# Changing a minibinder against a CXXC motif containing zinc binding protein

The target is the CXXC motif containing zinc binding protein from Euteleostomi.

Target sequence: MAGDSETHLKDRTENEHNTRQPFLIGVAGGTASGKKFGLQFKATLENVTSVRPVGDDFRWYLKLKCGNCGEVSDKWQYITLLDSMPLKGGRGSASMVQKCKLCFRENSIDILRDTITPYNAEDSERFKTIVQFECRGLEPVDFQPMAGFAAGGAETSTQFPEINLQEKDWTDYDEKASESVGIYEVTHQFIKC

Starting binder: QSLSEEQQERLQRLQRRLAKLQEILEQIKKEKGNGKETKEVVRKIENRIQKTKDLIEEILKAQ

All structures and binding effects here are computed predictions, not measurements.

## R17M, K32R, V41F

Q: On the binder's first helix, R17 lies against target D169 and Y184 and forms salt bridges with D169 and E185, while K32 pairs with target E175. On its second helix, V41 touches target Y173. What happens with R17M, K32R and V41F?

A: This mutant is expected to hurt badly, so the starting design remains the incumbent. No reliable placement emerges. Methionine cannot make R17's salt bridges, a plausible cause, though the other changes may contribute.

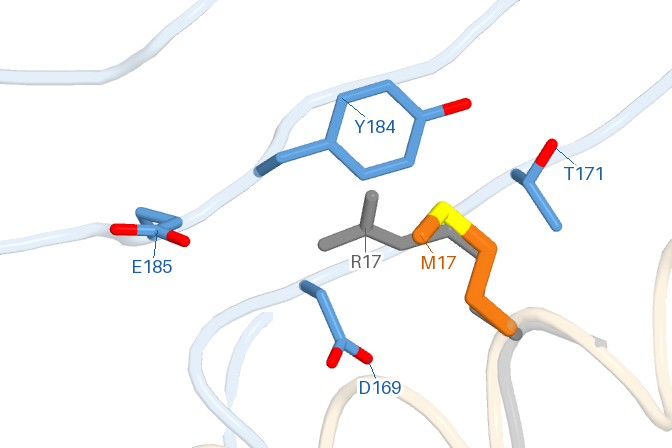
Binder R17M, with the old side chain gray, the new one orange, and target D169, T171, Y184 and E185 blue. The close-ups each come from a single predicted structure, whose polar contacts are dashed; the text counts only contacts that most of the models share.

## R17I, I28V, E31F

Q: Farther along the first helix, I28 rests on target Y173, and E31 sits near the like charge of target E175. What if I28V and E31F join R17I, which removes a salt-bridging arginine?

A: Predicted binding suffers greatly, and the incumbent stays. The binder's position is uncertain. Any relief from repulsion seems too small to offset the other losses.

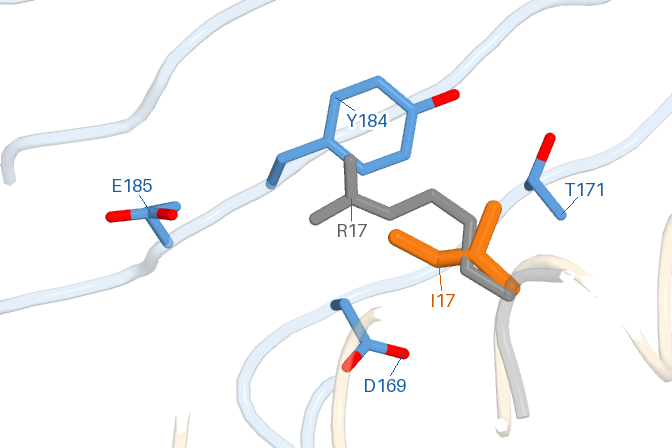
Binder R17I beside target D169, T171, Y184 and E185.

## R13G, R17L, R48N

Q: Binder R13 lies along the target's E167–D169 loop and, like R17, pairs with target E185. On the second helix, R48 pairs with target E46. How do R13G, R17L and R48N fare?

A: Together they are expected to hurt severely, and none is kept. There is no dependable complex to inspect, but removing three positive charges probably weakens attraction to this acidic surface.

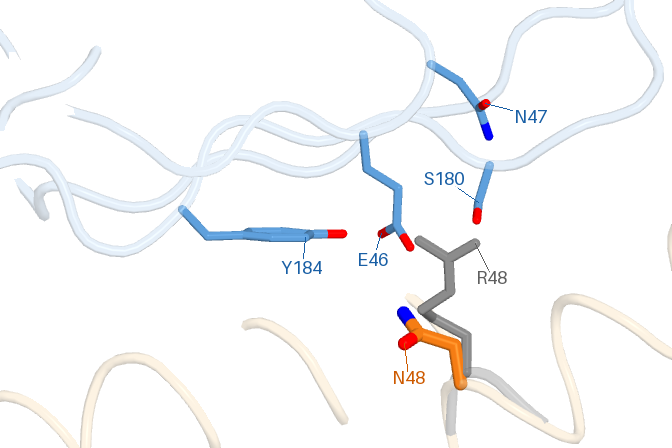
Binder R48N, overlaid on the incumbent's pose, with target E46, N47, S180 and Y184.

## R17V, K32I, V41F

Q: R17V and K32I put greasy, branched side chains where the binder pairs with target D169, E185 and E175. V41F enlarges a neighbour of target Y173. What follows?

A: The prediction is that they hurt a great deal, leaving the incumbent in place. The mutant finds no convincing position, and hydrophobic bulk appears to be a poor substitute for those charge pairs.

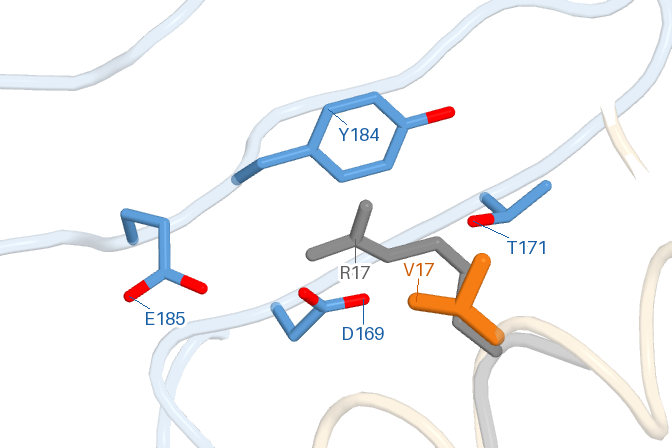
Binder R17V, overlaid on the incumbent's pose, with target D169, T171, Y184 and E185.

## R10S, E31A, R48Y

Q: Binder R10 and R48 form salt bridges with target E185 and E46, respectively, and binder E31 is near target E175. What do R10S, E31A and R48Y do?

A: They are expected to hurt heavily and are dropped. The binder cannot be placed reliably even with R17 present. Lost salt bridges or an ill-fitting tyrosine could be responsible.

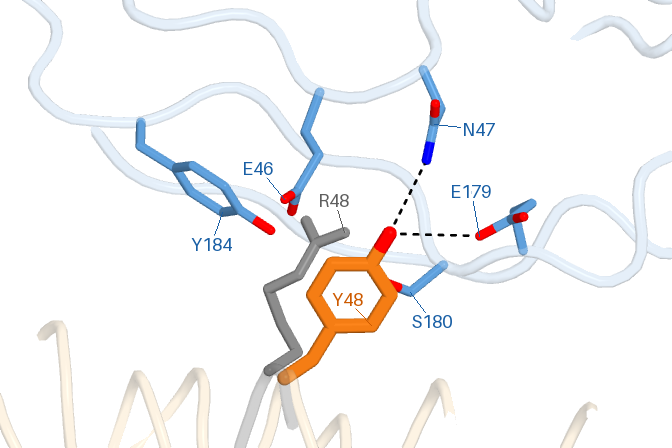
Binder R48Y with target E46, N47, E179, S180 and Y184.

## R10S, L21K, K44L

Q: In the middle of the first helix, L21 touches target T171. Binder R10 and K44 pair with target E185 and E179. How does moving charge around with R10S, L21K and K44L work out?

A: It is expected to hurt, so the incumbent stands. K21 gains a salt bridge to target E46 and hydrogen bonds to T171, S180 and Y184. However, S10 has no lasting contact, L44 only grazes target S178, and binder R13 leaves target E167. The new bonds apparently fail to repay these losses.

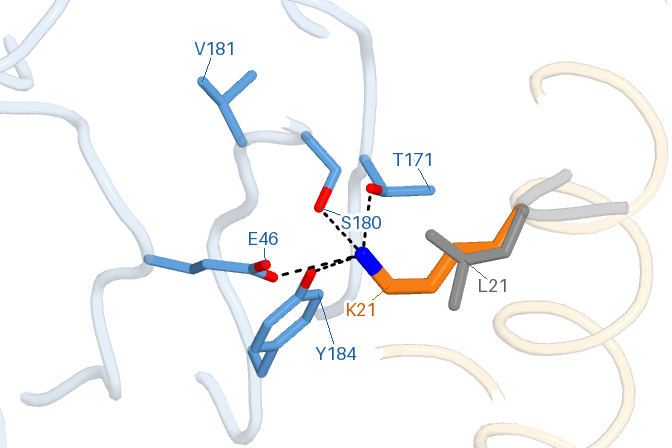
Binder L21K among target E46, T171, S180, V181 and Y184.

## E5Q, Q27W, I28V

Q: On the first helix, E5 and Q27 make no consistent contact, while I28 meets target Y173. What comes of E5Q, Q27W and I28V?

A: This mutant is expected to help and becomes the incumbent. W27 lies against target Y173 and E175, and V28 still reaches Y173, although binder K44 no longer rests against target E179. Tryptophan's broad ring plausibly adds useful contact, but its effect is not isolated.

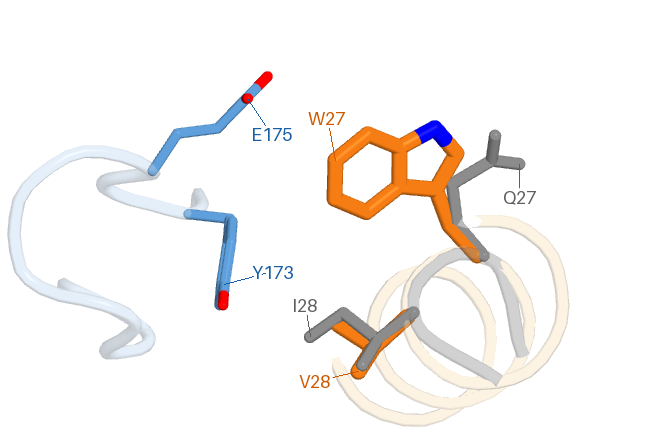
Binder I28V and Q27W with target Y173 and E175.

## R13M, K20F, I24L

Q: Binder R13 now touches target K168 and D169 and pairs with E185. Along the same helix, K20 meets target T171, and I24 meets target D172 and Y173. What about R13M, K20F and I24L?

A: Expect them to hurt sharply, with no change of incumbent. No trustworthy arrangement emerges. Losing two positive charges near an acidic stretch is one possible reason.

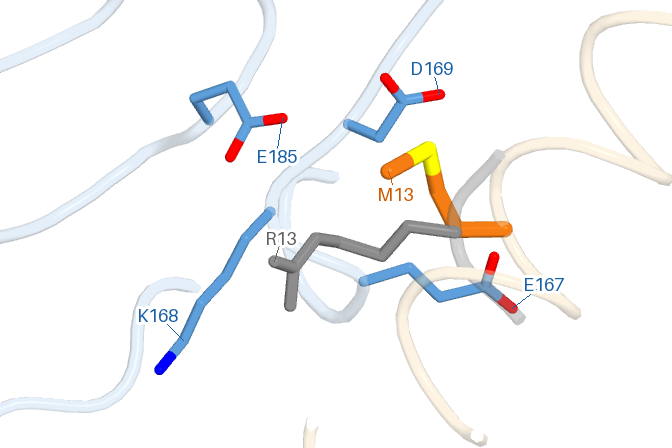
Binder R13M with target E167, K168, D169 and E185.

## E23Q, V41G, I45L

Q: On the second helix, V41 sits against target Y173 and S178, while I45 only brushes Y173. Binder E23 has no regular target partner. Where do E23Q, V41G and I45L lead?

A: They are expected to help, and all three carry forward. G41 scarcely reaches the target, but L45 settles against Y173, and binder K44 again rests on target E179. Removing valine's bulk may let the helix seat better.

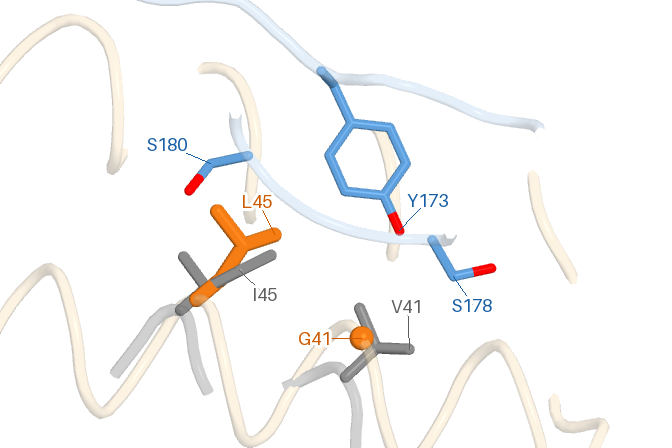
Binder V41G and I45L with target Y173, S178 and S180.

## R17K, L21A, G41P

Q: Binder R17 engages target D169, Y184 and E185, L21 touches target T171, and G41 skims target Y173 and S178. What is the effect of R17K, L21A and G41P?

A: The combination is predicted to hurt greatly and is discarded. The binder sits differently: K17 keeps only the D169 salt bridge, A21 hardly reaches T171, and P41 has no stable contact. Lysine may not replace arginine's broad, flat tip, and proline may distort the helix.

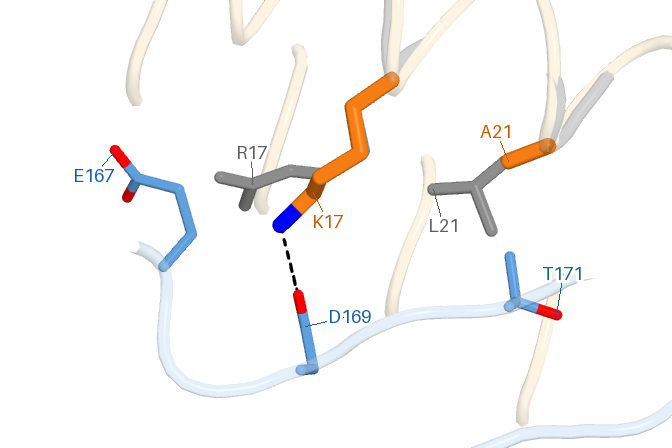
Binder R17K and L21A, with the incumbent overlaid on the mutant's pose, beside target E167, D169 and T171.

## Q23E, V28I, G41V

Q: Binder Q23 has no lasting contact, V28 touches target Y173, and G41 grazes target Y173 and S178. What if Q23E, V28I and G41V restore the starting residues?

A: The reversal is expected to hurt, and the incumbent remains. I28 and V41 both contact Y173, but binder L45 loses its hold there. These side chains may compete for room around one ring.

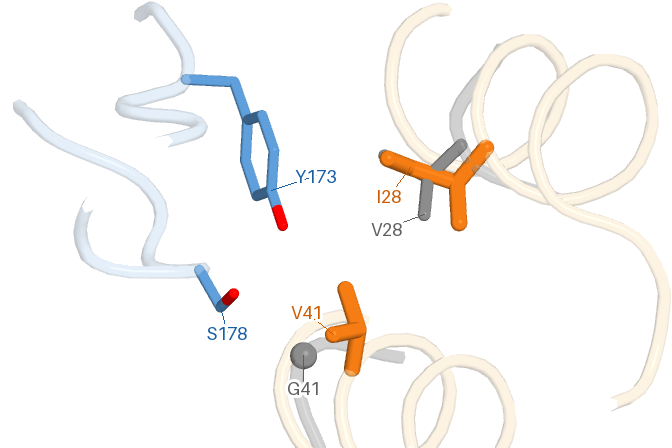
Binder G41V and V28I with target Y173 and S178.

## E37D, R48Q, I59V

Q: Along the second helix, E37 brushes target S178, R48 forms a salt bridge with target E46, and I59 makes no regular contact. How do E37D, R48Q and I59V compare with the incumbent?

A: They are expected to make little difference and are not adopted. D37 and V59 behave like their predecessors. Q48 lies against E46 and hydrogen-bonds to it, which may compensate for the lost salt bridge.

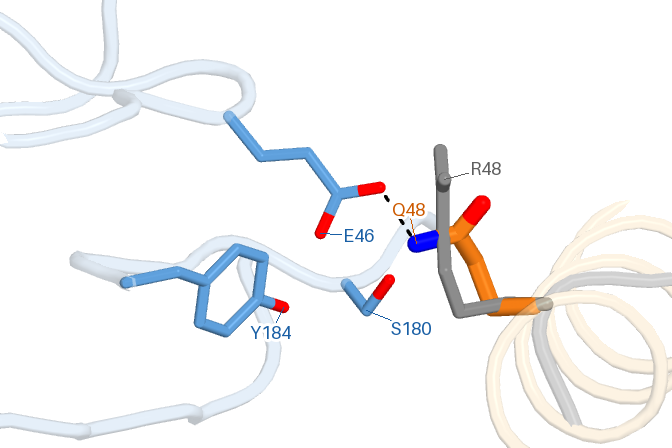
Binder R48Q with target E46, S180 and Y184.

## R17N, E37K, R48N

Q: R17N and R48N shorten and neutralize the binder's partners for target D169, E185 and E46. E37K reverses a charge beside target S178. What is the result?

A: Modelled binding is hurt badly, so the incumbent holds. N17 retains only contact with target Y184. New bonds appear: K37 to the backbone of target K176, N48 to target E46 and S180, and binder R16 to target D169 and the E167 backbone. They seem unable to replace the lost salt bridges.

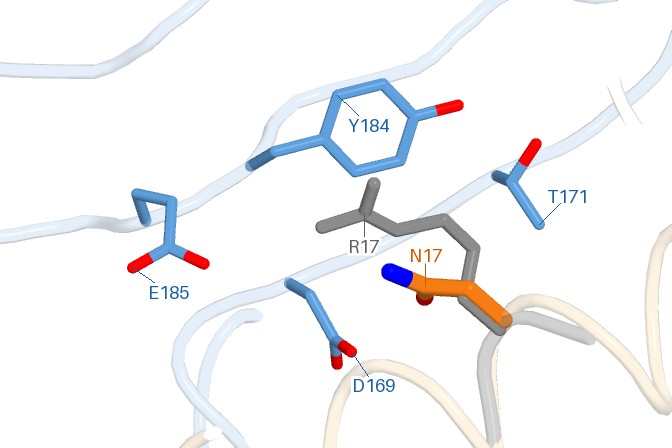
Binder R17N with target D169, T171, Y184 and E185.

## S2P, E37D, T38G

Q: Neither S2, in the binder's opening loop, nor T38, on its second helix, contacts the target consistently. E37 just reaches target S178. What do S2P, E37D and T38G bring?

A: They are expected to help, giving a new incumbent. P2 and G38 gain no partners, and D37 still only grazes S178. The contacts do not explain the gain.

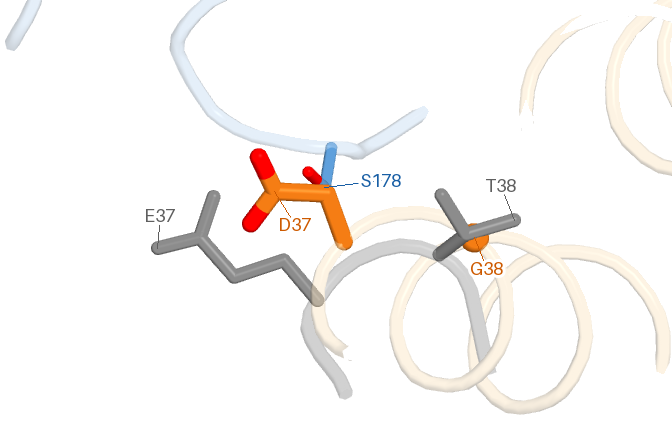
Binder E37D and T38G with target S178.

## R10K, I24L, E40A

Q: Binder R10 pairs with target E185, I24 rests on target D172 and Y173, and E40 skims target S178. What happens with R10K, I24L and E40A?

A: Predicted binding is about unchanged, and the incumbent is retained. L24 and A40 keep the old contacts, K10 only brushes E185, and binder R17 loses a contact with target T171. Leucine seems tolerated at 24, hinting that R13M or K20F drives the earlier loss involving I24L.

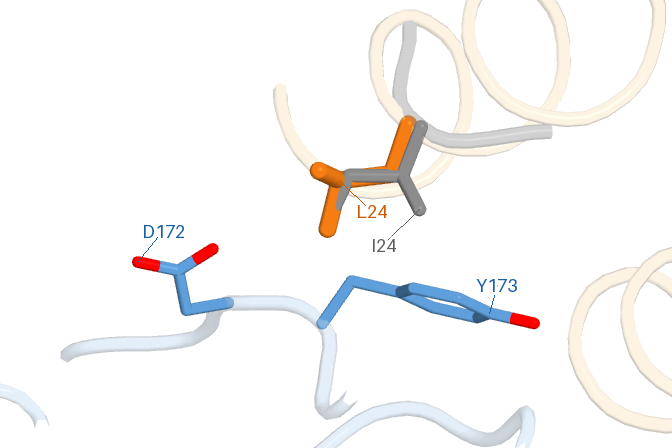
Binder I24L with target D172 and Y173.

## What this target wants

The best design carries S2P, E5Q, E23Q, Q27W, I28V, E37D, T38G, V41G and I45L. It is predicted to bind far better than the start, with a confidently modelled interface.

Final binder: QPLSQEQQERLQRLQRRLAKLQQILEWVKKEKGNGKDGKEGVRKLENRIQKTKDLIEEILKAQ

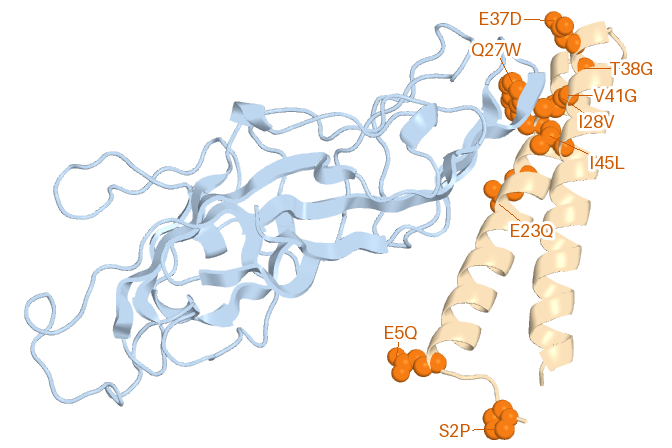
The final complex, with the target pale blue, the binder pale orange, and side chains that differ from the start as orange spheres.

The predictions favor positive side chains facing the target's acids: binder R10 with E185, R16 with E167, R17 with D169, K32 with E175, K44 with E179, and R48 with E46. The case for arginine is strongest at 17, since every mutant replacing it fares far worse, although each carries other changes. Lysine at 10 and glutamine at 48 appear acceptable.

They also favor a fitted hydrophobic cluster around target Y173, built from binder I24, W27, V28 and L45, with a small residue at 41. Binder K20 and L21 cover target T171, while R13 lies along target K168 and D169.

They argue against stripping several positive charges, trading salt bridges for greasy side chains, and crowding Y173. Proline within the second helix is also suspect.